The target is an archaeal protein of the carboxymuconolactone decarboxylase family: MGGRKMRSGDEALKAFQKFSEDFPEDFQKFTTFASKPYMFFDPKTRELIITTILAAKGYESEFKFHLNELMRNGFTTEELKNLLLLLLIYLGAPKFLQVFRWCKEEGKL

The starting design is a 75-residue minibinder: MPTVEELKESKKRELDRMEREALERVGDPDSERAKFYRQGYDAARRLIDKAPDLDAVRKAGKEAIKHVQGVEMIQ

Modelled complex:
Amino acid sequence: MGGRKMRSGDEALKAFQKFSEDFPEDFQKFTTFASKPYMFFDPKTRELIITTILAAKGYESEFKFHLNELMRNGFTTEELKNLLLLLLIYLGAPKFLQVFRWCKEEGKL
Amino acid sequence: MPTVEELKESKKRELDRMEREALERVGDPDSERAKFYRQGYDAARRLIDKAPDLDAVRKAGKEAIKHVQGVEMIQ
Repeated sequence: MGGRKMRSGDEALKAFQKFSEDFPEDFQKFTTFASKPYMFFDPKTRELIITTILAAKGYESEFKFHLNELMRNGFTTEELKNLLLLLLIYLGAPKFLQVFRWCKEEGKL
Repeated sequence: MPTVEELKESKKRELDRMEREALERVGDPDSERAKFYRQGYDAARRLIDKAPDLDAVRKAGKEAIKHVQGVEMIQ
């Protein structure tokens, strides 16, 4: 989805920037808490989990960023095809087709 | 044994390297994601700068790393 001047992902990032400016100590506690799964999971596993959640929620811009990170960390095209099959099984054809299109747009299929 | 300032500079150089690598992954330096990452790294460097002694610098260094990892993780 190409779009207007600003994507929905940009609004979320701006909200986090505002959060960090207005509540810097609370934001640091939140990021410190978020760092635990970052440190716990290897990058490939972490990015797989994130990418799958973003696909299910329909966050296109964020999905594409993390799909690229997932592939950079060694996820193969064969693995991606099987991930899409899991999405078909658990989320249905409309979501599968949407995510399949996003993967093709990023050149990962 | 390093001075307080030497240790702070060492920790900040580590953050600078991490920031460069993170921004390379983002790609577009004018994107909202890039701005968000720079803001996170700026805050992490401020944590280092506020530390009054060597032990506090070491502790702040660990907290700074957790902070930027979280910043990269939440988007």

The site lies on the target's helices. Hydrophobic L13, F16, F27, F30, Y38 and F65 sit among polar residues such as Q17, T31, H66 and E69. Every structure and outcome here comes from computation, not measurement. Each design makes one substitution in the baseline, the best-ranked binder at that point, and is compared with it.

Design 1. The binder's R33, in helix 2, rests against the target's F65. What does R33->Q do?

Result. It ranks worse, and the model cannot place the binder reliably. Glutamine may lack the reach or charge that suits arginine to an aromatic neighbour.

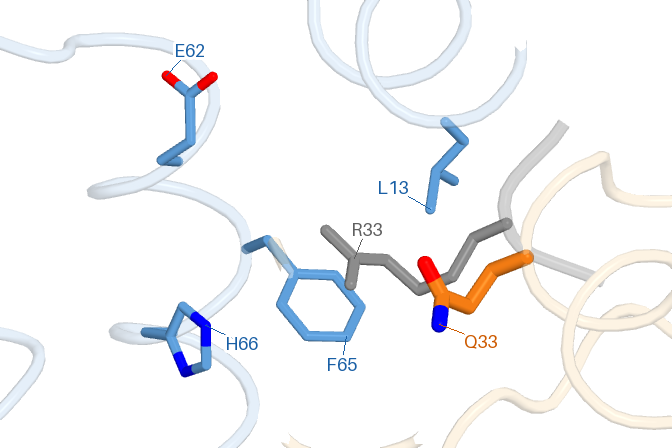
R33->Q near the target's L13, E62, F65 and H66, with the old side chain gray, the new one orange and target residues blue. Dashes in these pictures mark polar contacts in a single prediction; the text goes by what most predictions agree on, which may be fewer bonds.

Design 2. In helix 3, the binder's E63 grazes the target's Q28 and T32. How does E63->D fare?

Result. It is expected to enhance affinity and becomes the baseline. Aspartate keeps the charge and grazes only Q28, so the contacts do not explain the gain.

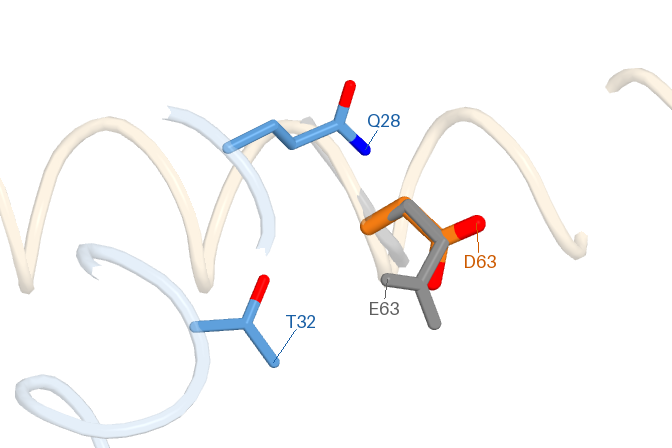
E63->D beside the target's Q28 and T32.

Design 3. The binder's R25, in helix 1, forms a salt bridge with the target's E69. What follows from R25->A?

Result. Predicted binding diminishes sharply, and no dependable complex emerges. Alanine cannot pair with E69, which suggests that the bridge helps anchor the binder.

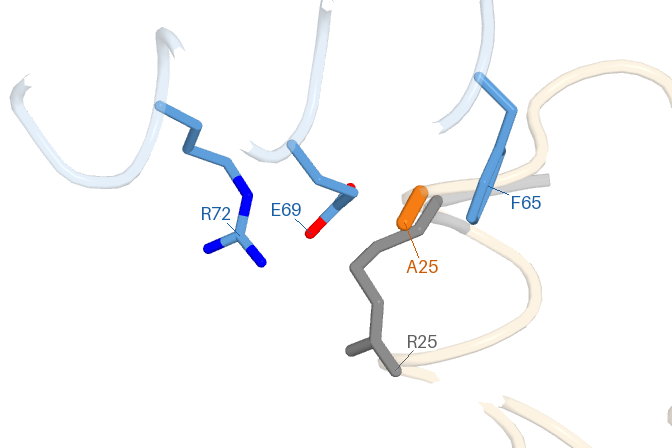
R25->A with the target's F65, E69 and R72.

Design 4. In helix 2, the binder's E32 lies against the target's D10, L13 and K14 and hydrogen-bonds to Q17. How does E32->D compare?

Result. It ranks far worse, with the binder's placement uncertain. The charge is unchanged, so the extra length of glutamate probably matters.

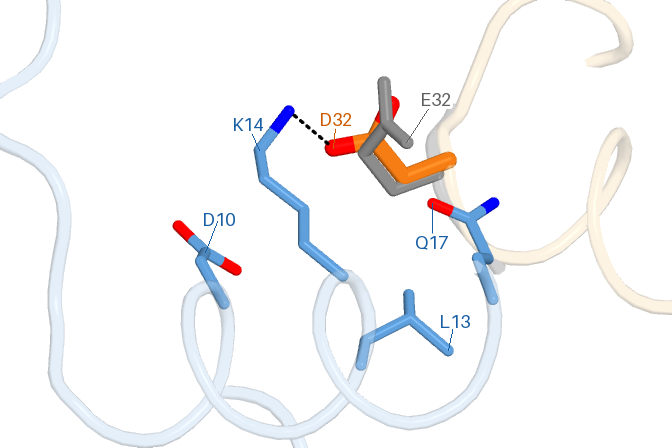
E32->D among the target's D10, L13, K14 and Q17.

Design 5. The binder's last residue, Q75, sits in a loop touching the target's L13. What happens with Q75->V?

Result. It is predicted to boost binding and is carried forward. Valine meets both L13 and F16, and its backbone hydrogen-bonds to the target's H66. A nonpolar side chain plausibly suits this patch, although the binder's Q39 loses a hydrogen bond to the target's E21.

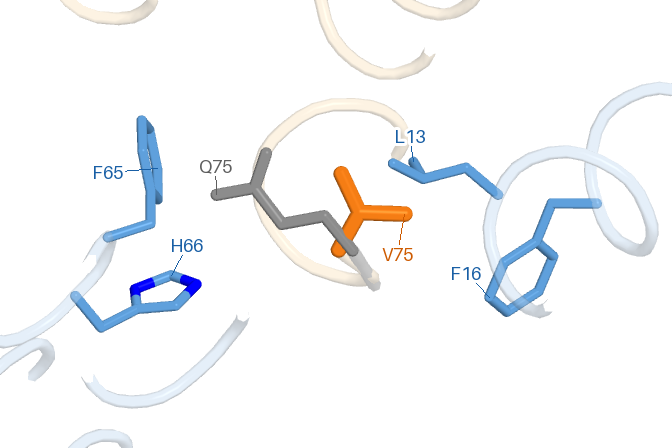
Q75->V near the target's L13, F16, F65 and H66.

Design 6. The binder's Q39, in helix 2, brushes the target's Q17, S20 and E21. What is the effect of Q39->E?

Result. The ranking is about the same, and the baseline stays. The new negative charge lies near E21, but any repulsion seems mild, perhaps because the contact is loose.

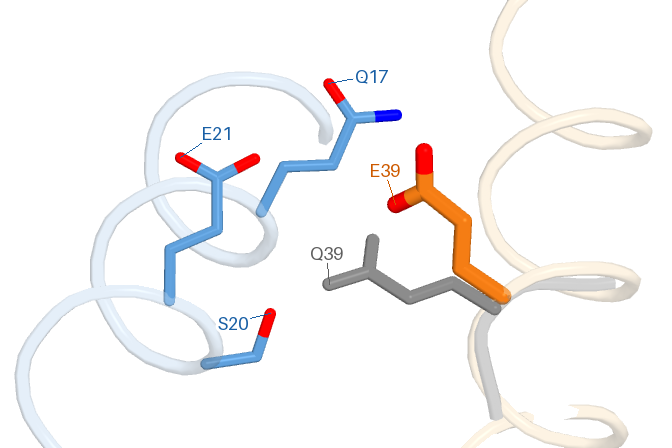
Q39->E beside the target's Q17, S20 and E21.

Design 7. Also in helix 2, the binder's Y37 only skims the target's F65. How does Y37->H do?

Result. It is far less likely to bind, by the model. Histidine makes no lasting target contact. The binder's E72 gains the target's Y38, but its M73 loses I50, and its V75 loses F16 and the bond to H66. Tyrosine may therefore help position the binder's tail.

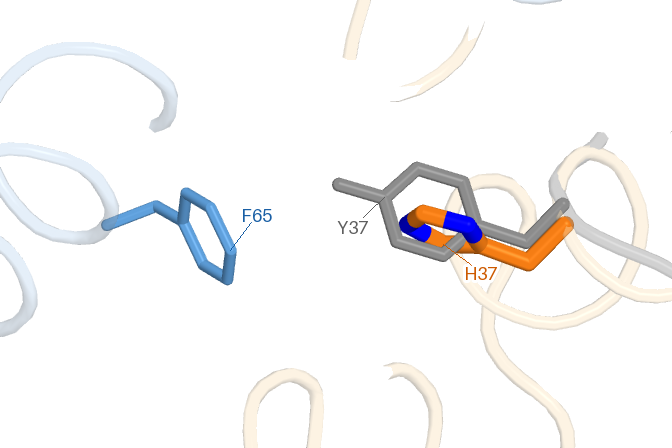
Y37->H near the target's F65.

Design 8. The binder's V75 touches the target's L13 and F16, with a backbone bond to H66. What does V75->Y bring?

Result. Predicted affinity is essentially unchanged, so valine stays. Tyrosine keeps those contacts, adds the target's G9 and A12, and hydrogen-bonds to E62. The binder's Q39 gains hydrogen bonds too, but its Q69 and M73 lose the target's M39 and A34, respectively. Gains and losses may cancel.

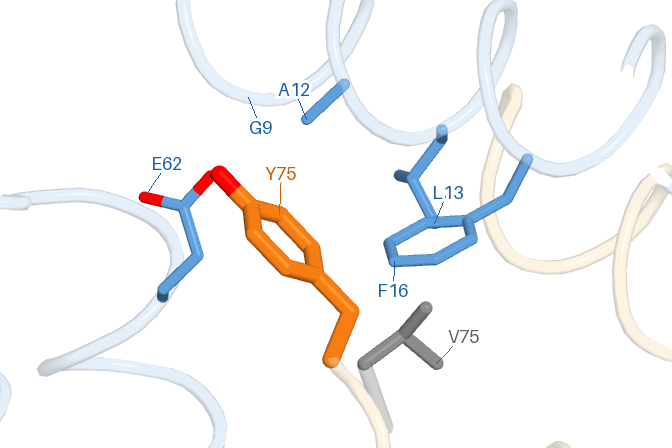
V75->Y among the target's G9, A12, L13, F16 and E62.

Design 9. The binder's R33 still leans on the target's F65. What comes of R33->I?

Result. It is expected to reduce affinity. Isoleucine retains F65, which the binder's V75 now also touches, but the binder's E32 and V75 lose the target's L13, and its M73 loses I50. Hydrophobic contact with F65 is apparently not enough.

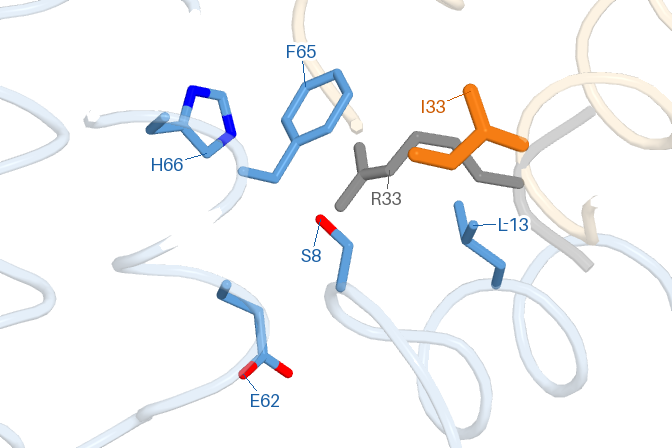
R33->I with the target's S8, L13, E62, F65 and H66.

Design 10. In helix 3, the binder's H67 sits against the target's F27 and hydrogen-bonds to T31. Where does H67->Y rank?

Result. It ranks worse. Tyrosine touches F27, Q28 and T31, but the hydrogen bond to T31 is gone. That loss may outweigh a new bond between the binder's Q39 and the target's Q17.

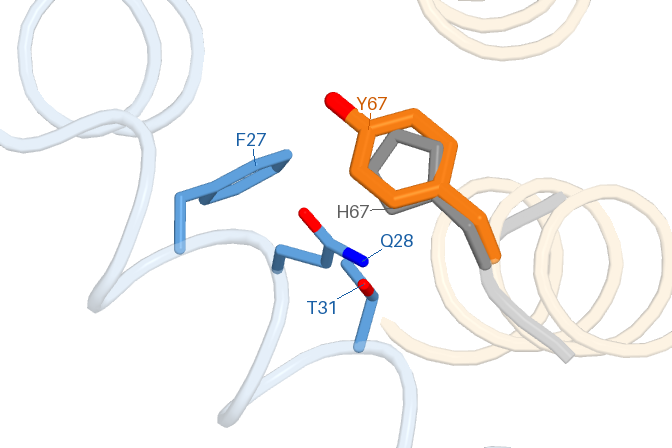
H67->Y beside the target's F27, Q28 and T31.

Design 11. Consider again the binder's R33, against the target's F65. What about R33->L?

Result. It ranks far worse and yields no trustworthy binding arrangement. Like glutamine and isoleucine, leucine is shorter than arginine and uncharged, and either difference could be responsible.

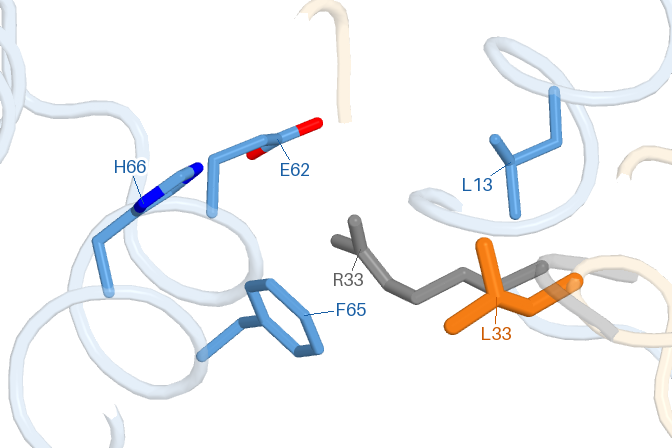
R33->L near the target's L13, E62, F65 and H66.

Design 12. The binder's G70, in helix 3, lightly touches the target's T31, A34 and S35. What does G70->W change?

Result. A large drop in affinity is expected, and the model finds no convincing complex. The helix passes close to the target here, probably leaving no room for tryptophan.

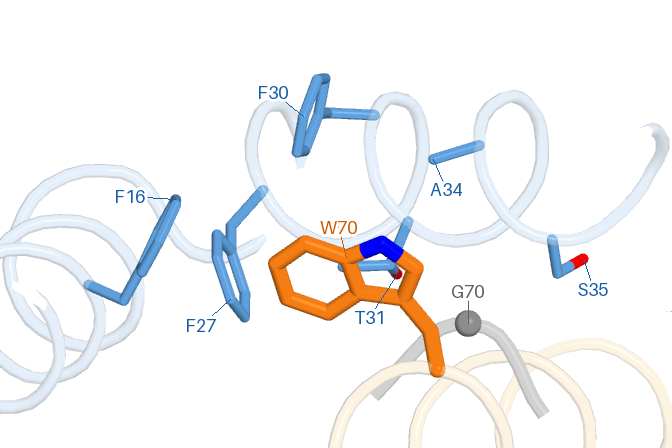
G70->W among the target's F16, F27, F30, T31, A34 and S35.

Design 13. The binder's H67 contacts the target's F27 and bonds to T31. How does H67->F fare?

Result. The binder is much less likely to bind, by the model, and its position is unresolved. Phenylalanine has no polar group to offer T31. Together with tyrosine, it suggests that histidine's compact, hydrogen-bonding ring is what fits.

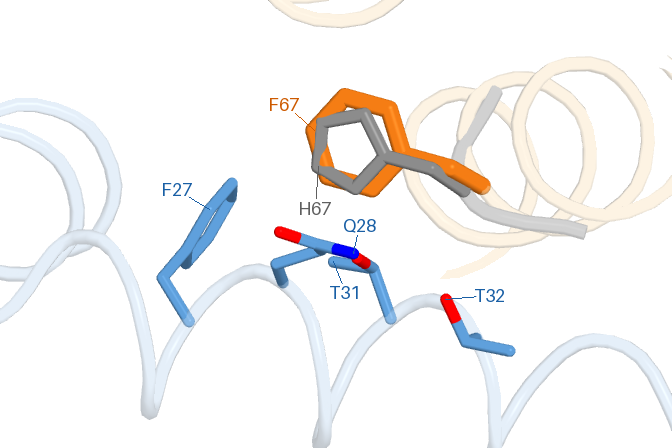
H67->F with the target's F27, Q28, T31 and T32.

Design 14. The binder's Q39 sits loosely by the target's Q17, S20 and E21. What follows from Q39->N?

Result. It ranks better and becomes the baseline. Asparagine settles against Q17 and hydrogen-bonds to it. The shorter side chain may hold its amide in a better position than glutamine does.

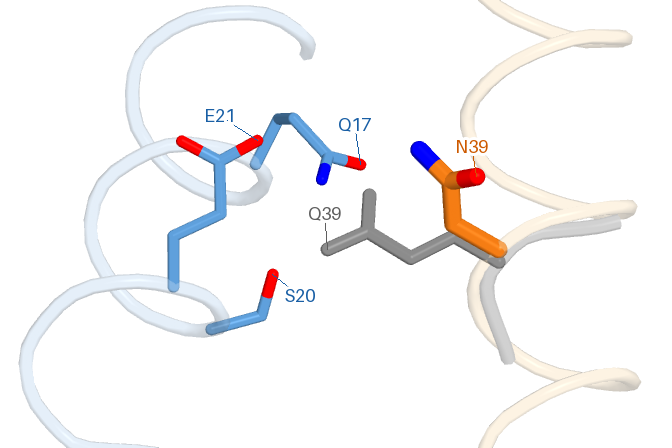
Q39->N beside the target's Q17, S20 and E21.

Design 15. Late in helix 3, the binder's I74 nestles among the target's F16, F27 and F30. What happens with I74->G?

Result. It is predicted to diminish binding greatly. Glycine only brushes the target's F16, F65 and H66. The binder's R25 also loses its salt bridge to the target's E69, which pairs with the binder's R33 instead. Emptying the aromatic pocket seems to shift the wider interface.

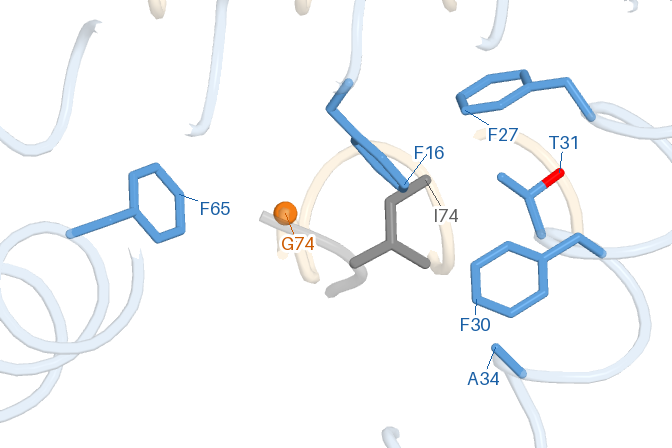
I74->G among the target's F16, F27, F30, T31, A34 and F65.

Design 16. Next door, the binder's M73 reaches the target's A34, P37, Y38, R46 and I50. How does M73->A compare?

Result. It is expected to enhance affinity and is kept. Alanine retains only A34 and Y38, and the binder's Q69 loses the target's Y38. The contacts do not account for the gain, though alanine favors helices and has no flexible side chain to immobilize.

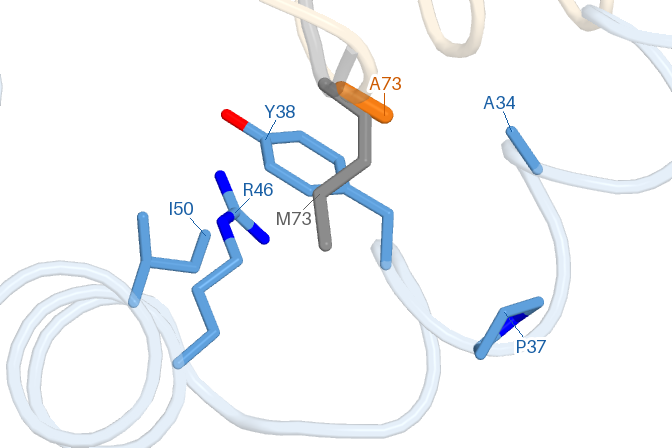
M73->A with the target's A34, P37, Y38, R46 and I50.

Design 17. The binder's R33 now touches the target's L13 as well as F65. What does R33->K do?

Result. It ranks far worse. Lysine keeps F65 but not L13, and the binder's V75 loses the target's F16 and the bond to H66. Positive charge alone seems insufficient. All four replacements lack arginine's flat guanidinium group, which may be the feature that matters.

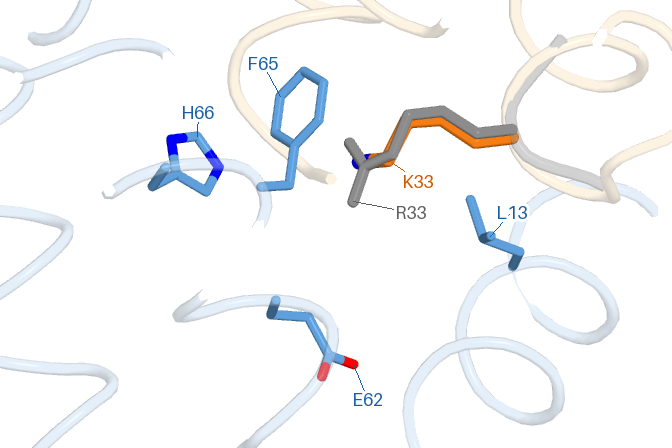
R33->K near the target's L13, E62, F65 and H66.

The best binder overall is design 16, which carries E63->D, Q75->V, Q39->N and M73->A. It ranks far better than the start, and its interface is predicted with confidence.

Its sequence is: MPTVEELKESKKRELDRMEREALERVGDPDSERAKFYRNGYDAARRLIDKAPDLDAVRKAGKDAIKHVQGVEAIV

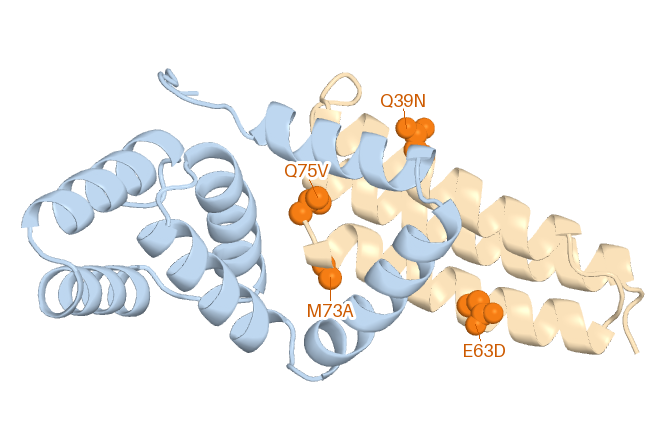
The final complex, with the target pale blue, the binder pale orange and the side chains that differ from the start as orange spheres.

For this target, the predictions favor a hydrophobic core held by well-placed polar partners. The binder's I74 fills the pocket formed by the target's F16, F27 and F30, and the untested binder residue F36 covers the target's L13, F16, Q17 and F27. At binder position 75, valine or tyrosine suits the target's L13 and F16, with the backbone bonding to H66.

Around that core, the model prefers the binder's R25 for the target's E69, E32 for the surface around K14, R33 for F65, N39 for Q17 and H67 for T31. It also favors tyrosine at binder position 37, aspartate at 63 and small residues at 70 and 73.

The predictions argue against shortening the binder's R25, E32 or I74, replacing its R33 or Y37, putting a larger ring at 67 or adding bulk at 70. They also show that more contact need not mean better predicted binding.